The target is a bacterial HMA domain-containing protein, and the binder is a nanobody, numbered sequentially along its chain.

Target sequence: MEQSKIVLLEVGGMSCGGCSANVKRILDSRPGVEYSSVDLSGGRAEVGYRPAETGPEALAAALARAGYAASVPPGGGAV

Starting nanobody: QVQLQESGGGLVQPGGSLRLSCAASGTSISNTPLGWYRQAPGKERELVASISFFDTPDYAESVEGRFTISRDNVKNTLYLQMNSLKPEDTAMYYCRDFRHGSWGQGTQVTVSS

This is the structural model for those sequences.
Amino acid sequence: MEQSKIVLLEVGGMSCGGCSANVKRILDSRPGVEYSSVDLSGGRAEVGYRPAETGPEALAAALARAGYAASVPPGGGAV
Amino acid sequence: QVQLQESGGGLVQPGGSLRLSCAASGTSISNTPLGWYRQAPGKERELVASISFFDTPDYAESVEGRFTISRDNVKNTLYLQMNSLKPEDTAMYYCRDFRHGSWGQGTQVTVSS
């Protein structure tokens, strides 16, 4: 049985559908990410990932490098 | 604890339709991110459809417009409606619970003339 986790990231800098699609592409391309779902209006990204390969800090860093401020909300962001 | 059982696979001609079911037990699927993967012989398992915690569906480009993911919270069952099937859709199809990391046993879909 393969371990998996889900995190909700708060994501800044998404102003349109193109930005949310770009955030999704960045997340989906990361090692260890199984899926992502980006909520443009809520400024959030749901990411399913394998914790042996990546984690919330690495995902937030990937978004930050592309210009999207990202953080794990208080309470850990776990779904 | 979480168990997933797929059904509904079979042999179908090109252009045909099938509906796959994934019955879940040991957890409620309400607000649970779920997905359908497929694996053809000699290929890596690939995600073809997912439904997020917020009920947002997403699809691989190769199946978009032909497949529809949905869930029935009363029956605790995930579905994949597959229309306009092509030979390249031939694969073993697996249900995935992203929260718990559980896989079903798979159901074979074969599209052949």

Every structure and every effect of an edit described here is inferred from computer predictions, not measured.

How would you describe the impact on binding of asparagine in place of Phe53 and tyrosine in place of Arg96? Negligible, most likely, so the starting design remains the reference, the best design so far. In CDR2, Asn53 keeps the backbone hydrogen bond to target Glu46 but loses contact with target Val79. In CDR3, Tyr96 trades a salt bridge with target Glu34 for a hydrogen bond to the backbone of target Ser4. The pose shifts, and new contacts may offset the losses.

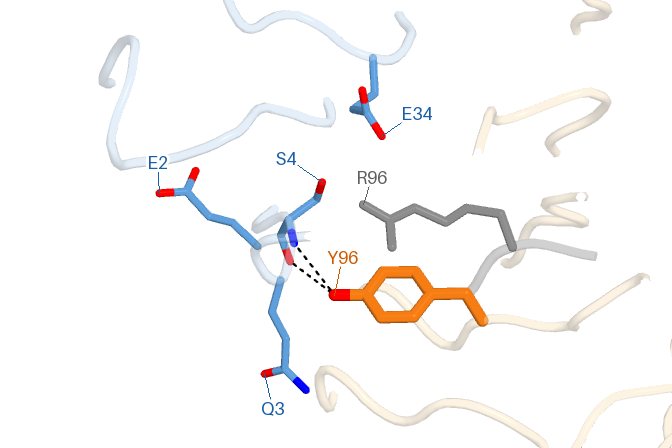
Tyrosine in place of Arg96 with target Glu2, Gln3, Ser4 and Glu34; the old side chain is gray, the new one orange and the target blue. Only one of the repeated predictions is pictured each time, with dashes for its possible hydrogen bonds; the discussion ignores those that don't recur across predictions.

Does binding get worse or better with tyrosine in place of both Phe98 and Arg99? Much worse, most likely. In the reference, these CDR3 residues touch several parts of the target: Phe98 lies against Glu34 and Tyr35 and makes a backbone hydrogen bond to Ser4, while Arg99 hydrogen-bonds to the backbone of Val79. The mutant has no reliable pose, so the cause is unclear.

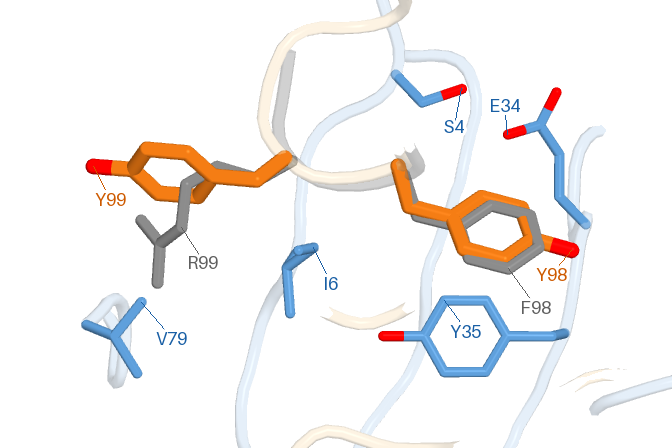
Tyrosines in place of Phe98 and Arg99, with target Ser4, Glu34, Tyr35 and Val79.

Were the binder to carry proline in place of Phe98 and isoleucine in place of Arg99, how would it fare? Likely far worse than the reference. No convincing complex emerges. Proline removes an aromatic ring and a backbone NH, and isoleucine's side chain cannot hydrogen-bond to target Val79; either change could matter.

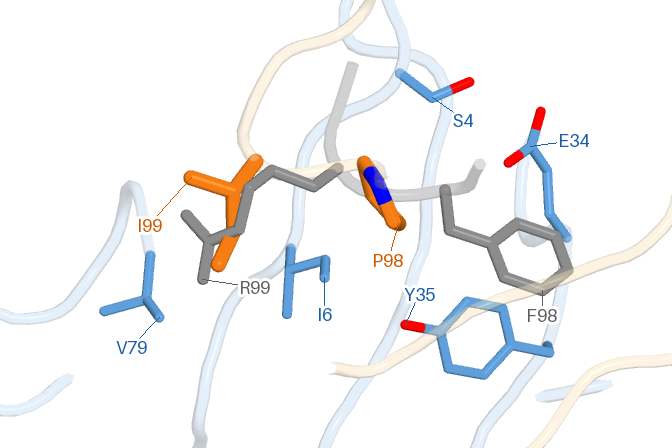
Proline in place of Phe98 and isoleucine in place of Arg99, with target Ser4, Tyr35 and Val79.

What would you expect asparagine in place of both Ser50 and Gly101 to do to binding? Probably strengthen it, and this mutant becomes the reference. In CDR2, Asn50 rests against target Tyr35, which serine only grazed. In CDR3, Gly101 offered just a backbone hydrogen bond to target Ser4, whereas Asn101 touches and hydrogen-bonds to both Gln3 and Ser4. The binder's Phe54 also gains contact with target Ser37, Asp39 and Glu46. Longer polar side chains may close gaps, though neither edit can be credited alone.

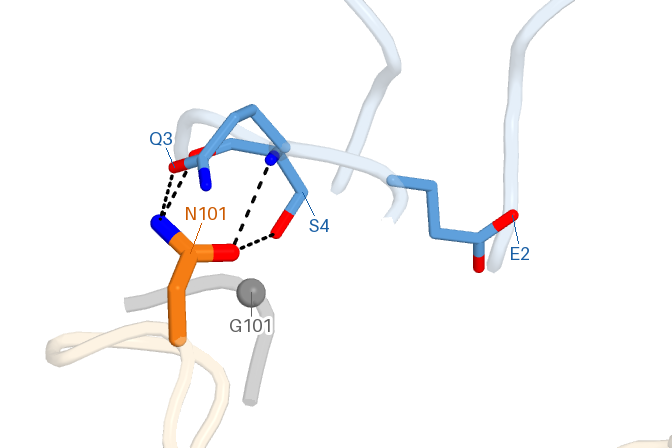
Asparagine in place of Gly101, with target Glu2, Gln3 and Ser4.

Is the binder worse with leucine in place of Phe54, aspartate in place of Arg96 and tryptophan in place of Phe98? Yes, it is predicted to bind far worse, and its placement is uncertain. In the reference, Phe54 spreads across the target's strands, touching Leu8, Ser37, Val38, Asp39, Arg44 and Glu46. Leucine offers less surface, Asp96 could repel arginine's former partner, target Glu34, and tryptophan may crowd target Tyr35.

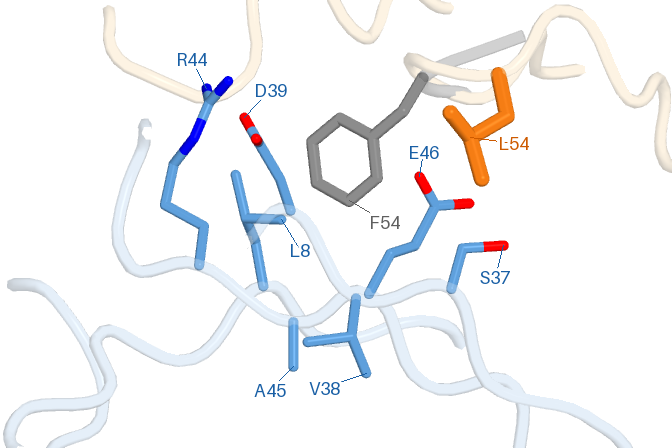
Leucine in place of Phe54, with target Leu8, Ser37, Asp39, Arg44 and Glu46.

Do tyrosine in place of Phe53 and isoleucine in place of Asp58 leave affinity intact? No, predicted affinity drops sharply. Tyr53 keeps the old contacts and adds target Leu8. Ile58, in CDR2, meets target Tyr35 but gives up the salt bridge to Lys24 on the target's helix. The binder's Arg96 loses its salt bridge too, and Asn101 loosens its hold on target Ser4. The added nonpolar contacts apparently cannot compensate.

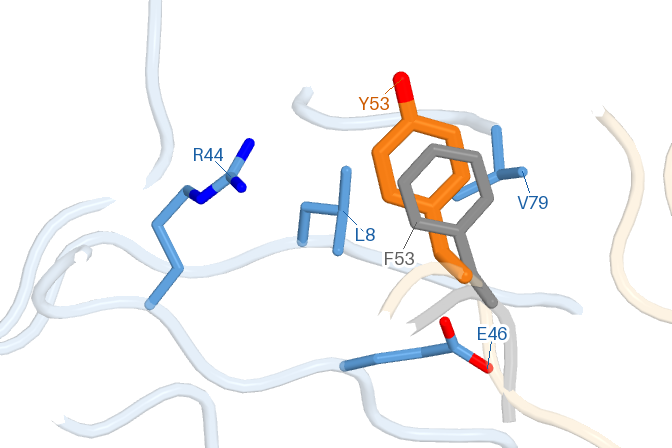
Tyrosine in place of Phe53, with target Leu8, Glu46 and Val79.

What is the impact of glycine in place of Phe53 and valine in place of both Phe54 and Arg99? Strongly negative, most likely. No dependable binding pose is found. Arg99 only brushes the target in this reference, so stripping both CDR2 rings from the patch around target Leu8, Glu46 and Val79 is a plausible cause.

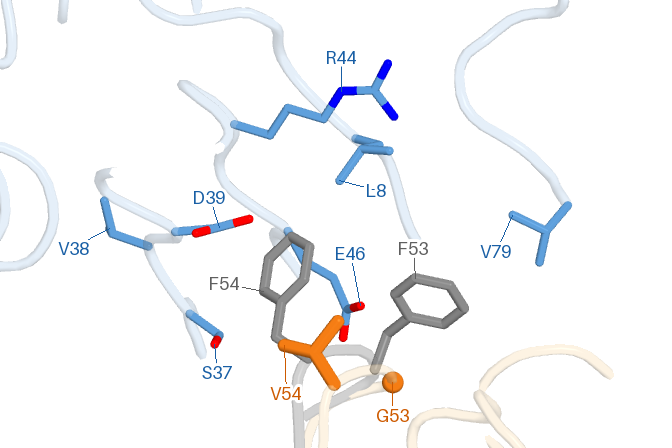
Glycine in place of Phe53 and valine in place of Phe54, with target Leu8, Arg44, Glu46 and Val79.

Is binding better or worse with tyrosine in place of Phe53 and leucine in place of Phe54? Worse, most likely. Tyr53 again reaches target Leu8. Leu54 retains target Leu8 and Glu46, adding a backbone hydrogen bond to the latter, but no longer covers Ser37, Val38, Asp39 or Arg44. This suggests that the broad, flat ring suits the strand surface better than a branched chain.

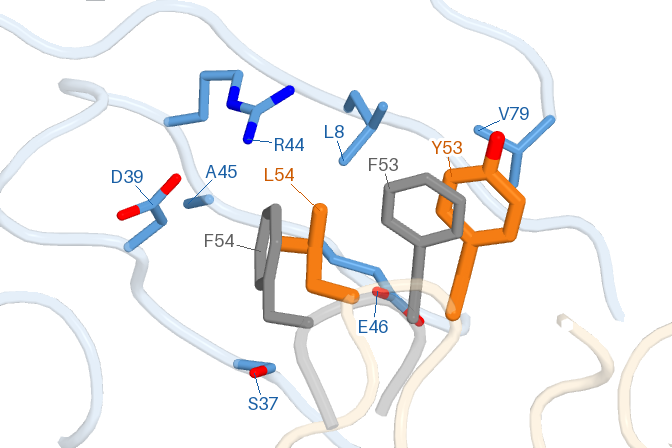
Tyrosine in place of Phe53 and leucine in place of Phe54, with target Leu8, Ser37, Asp39 and Glu46.

How would the binder fare with glycine in place of Pro33, methionine in place of Phe53 and serine in place of Asn101? Likely better than the reference, which it now replaces. Flexible Met53 settles against target Leu8, Glu46 and Val79 and keeps the backbone hydrogen bond. Gly33, in CDR1, only skims target Ile6, where proline made firm contact. Ser101 makes fewer hydrogen bonds but still holds the backbone of target Ser4, and binder Arg96 loses its salt bridge. Methionine's fit may outweigh these losses, although it is not tested alone.

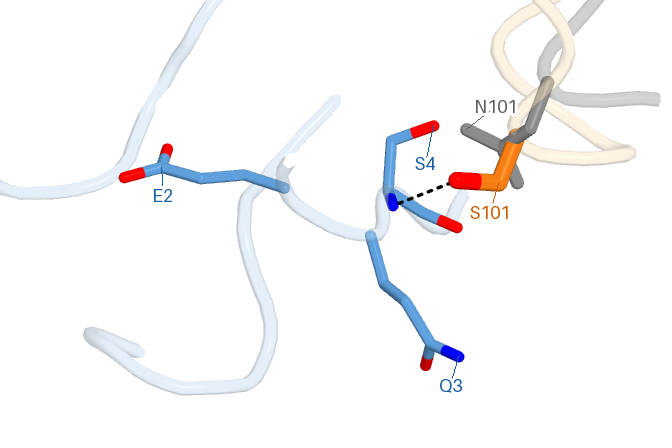
Serine in place of Asn101, with target Glu2, Gln3 and Ser4.

What would alanine in place of Asn50, with asparagine in place of both Ser52 and Ser101, do to binding? Probably weaken it greatly. The model cannot place this mutant with confidence. Asn101 served in an earlier reference, so suspicion falls more on CDR2, where Asn50 leaned on target Tyr35 and Ser52 hydrogen-bonded to target Ser37.

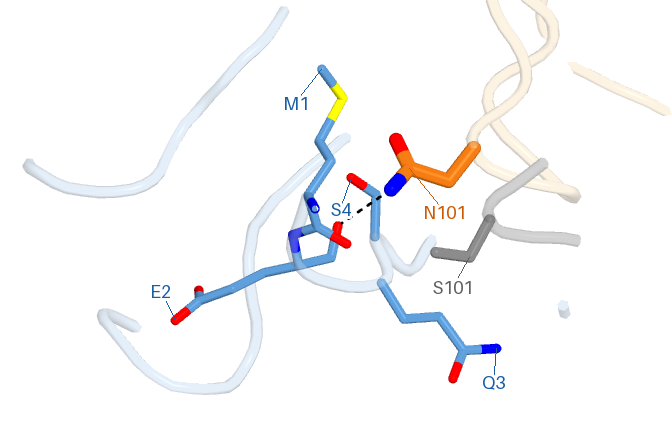
Asparagine in place of Ser101, with target Met1, Glu2, Gln3 and Ser4.

Does the binder do worse with tyrosine in place of Phe54 and isoleucine in place of Phe98? Yes, far worse in the prediction, with no trustworthy pose. Phe54's closely surrounded site may have no room for a hydroxyl, and isoleucine may not match Phe98's reach across target Ile6, Glu34 and Tyr35.

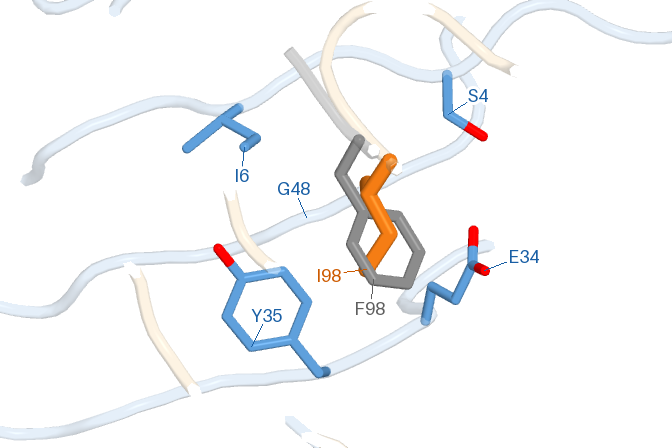
Isoleucine in place of Phe98, with target Ser4, Ile6, Glu34 and Tyr35.

Is affinity preserved with glutamate in place of both Asp58 and Asp97 and arginine in place of Ser101? No, it is expected to fall steeply, and the pose is unresolved. Asp58 pairs with target Lys24 but also sits near the negative Asp28, so a longer acid could upset that balance. Asp97, in CDR3, makes only glancing contact with target Ser4, where Arg101 may be too bulky.

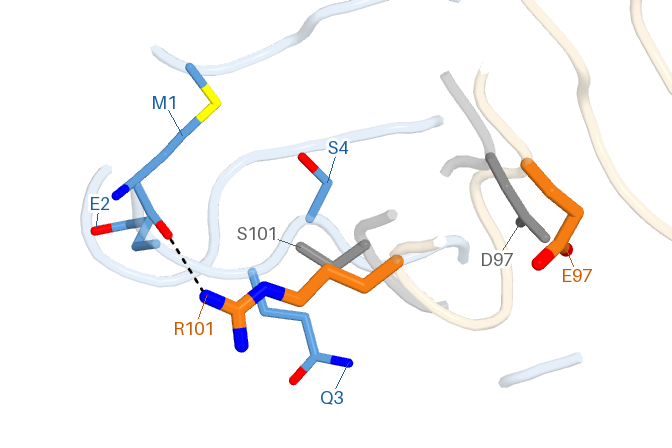
Glutamate in place of Asp97 and arginine in place of Ser101, with target Glu2, Gln3 and Ser4.

How would you describe the effect of tryptophan in place of Asn50 and asparagine in place of Ser101? Very negative, most likely. The prediction yields no credible complex. Since Asn101 has been accommodated before, the likelier problem is a large indole where a compact amide met target Tyr35.

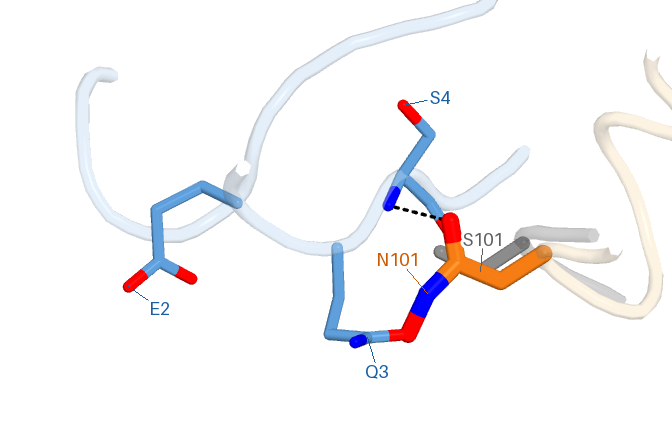
Asparagine in place of Ser101, with target Glu2, Gln3 and Ser4.

Which way does binding move with glycine in place of both Phe54 and Phe98? It most likely gets much worse. No firm pose remains, plausibly because the rings covering the target's Leu8 and Tyr35 patches both vanish and both loops become more flexible.

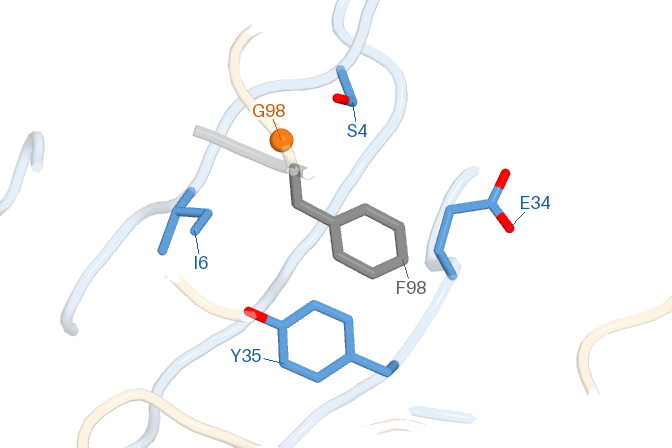
Glycine in place of Phe98, laid onto the earlier design's pose, with target Ser4, Ile6, Glu34 and Tyr35.

How would a mutant with leucine in place of both Met53 and Thr56 and asparagine in place of Ser101 compare? Likely worse than the reference. Leu53 keeps target Glu46 and Val79 but misses Leu8, while Leu56 in CDR2, like threonine, hardly meets the target. Asn101 hydrogen-bonds to target Glu2 and Ser4, and binder Arg96 regains its salt bridge. The lost reach to Leu8 may matter, but these mixed changes do not clearly explain the result.

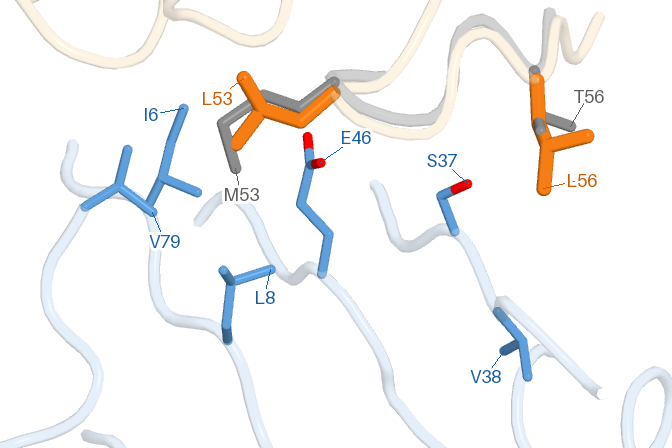
Leucines in place of Met53 and Thr56, with target Leu8, Ser37, Glu46 and Val79.

What do you expect phenylalanine in place of Asn31 and histidine in place of Arg96 to do to binding? Probably strengthen it, making this mutant the reference. Phe31, in CDR1, only brushes target Val79, as asparagine did. His96 gives up a hydrogen bond to the backbone of target Glu2, keeps one to Ser4 and rests against Met1, which the binder's framework Tyr37 now touches too. A snugger fit around the target's N-terminus may be responsible, though Phe31 could contribute.

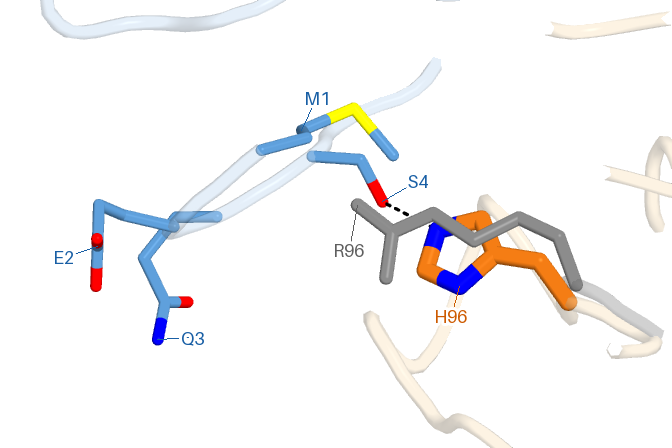
Histidine in place of Arg96, with target Met1, Glu2, Gln3 and Ser4.

Is the binder worse with proline in place of both Thr32 and Ser101? Yes, it is modelled as binding far worse. Pro32, in CDR1, turns a faint touch on target Ile6 into contact with Ile6, Glu46 and Val79. However, Pro101 has no hydrogen-bond donor and loses the link to target Ser4. Binder Tyr37 and His96 also leave target Met1, and Met53 leaves Leu8. These losses seem to outweigh the gains.

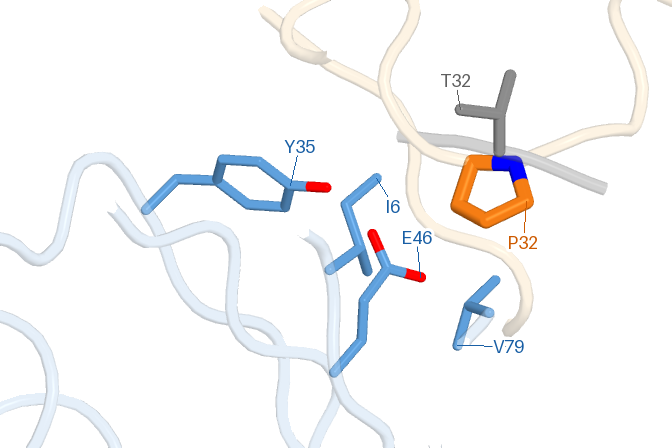
Proline in place of Thr32, with target Ile6, Tyr35, Glu46 and Val79.

Does glutamate in place of Gly33, Arg99 and Ser101 leave affinity intact? No, predicted affinity plunges, and no pose is well supported. The new negative charges could be repelled by target Glu46 and Glu2, and Glu99 cannot donate arginine's hydrogen bond to the backbone of target Val79.

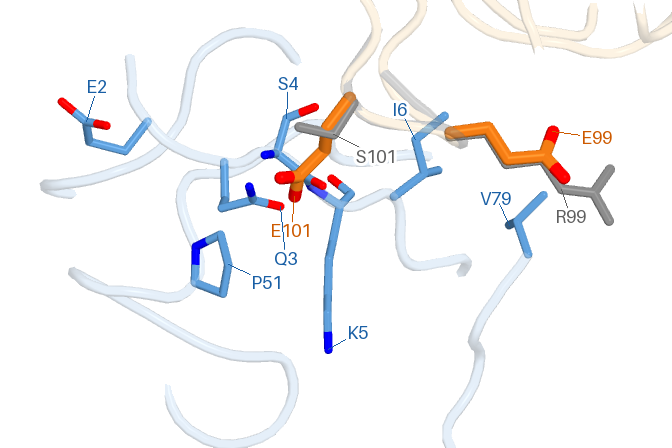
Glutamates in place of Arg99 and Ser101, laid onto the earlier design's pose, with target Glu2, Ser4 and Val79.

What is the impact of alanine in place of Ser52, asparagine in place of Phe54 and phenylalanine in place of Ser101? Heavily negative, most likely, with no clear docking position. The edits remove the hydroxyl that bonded to target Ser37, take the ring off the target's strands and put nonpolar bulk beside target Ser4. Any of these could contribute.

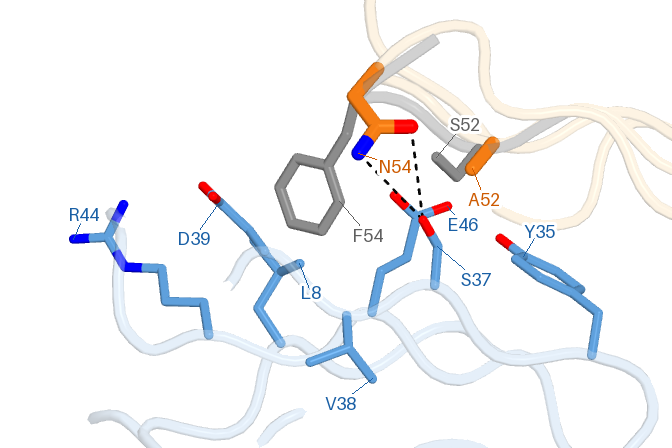
Alanine in place of Ser52 and asparagine in place of Phe54, with target Leu8, Ser37, Arg44 and Glu46.

The best design overall carries Phe31, Gly33, Asn50, Met53, His96 and Ser101. It has a confidently modelled interface and is predicted to bind far better than the starting nanobody.

Final sequence: QVQLQESGGGLVQPGGSLRLSCAASGTSISFTGLGWYRQAPGKERELVANISMFDTPDYAESVEGRFTISRDNVKNTLYLQMNSLKPEDTAMYYCHDFRHSSWGQGTQVTVSS

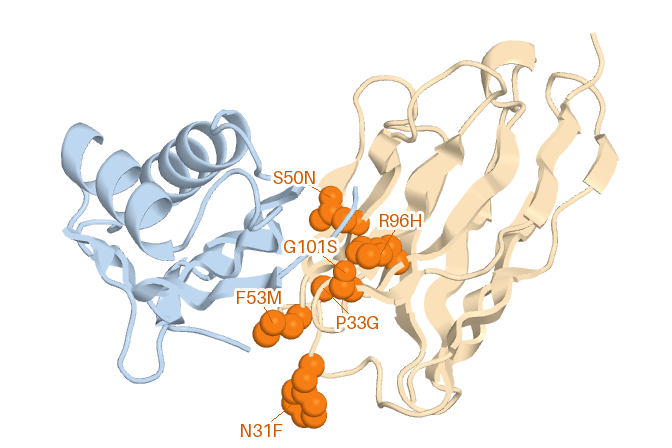
The whole final complex, with the target pale blue, the binder pale orange and side chains that differ from the start as orange spheres.

The predictions favor a binder that covers the target's strands with phenylalanines: Phe54 over the patch around Leu8, Arg44 and Glu46, and Phe98 against Ile6, Glu34 and Tyr35. Every mutant replacing either ranks lower, though always alongside other edits. Binder position 53 is more tolerant, with flexible methionine spanning target Leu8, Glu46 and Val79 in the best design.

Around these, the predictions favor compact polar side chains: Asn50 against target Tyr35, Ser52 bonded to Ser37, and histidine at 96 with serine or asparagine at 101 along the target's N-terminus, where framework Tyr37 and Trp103 also meet Met1. Asp58 paired with target Lys24 and Arg99 by target Val79 appear worth keeping, whereas the salt bridge from position 96 to target Glu34 seems dispensable. The predictions discourage large side chains at 50 or 101, proline at 98 or 101, and added negative charge near the target's glutamates.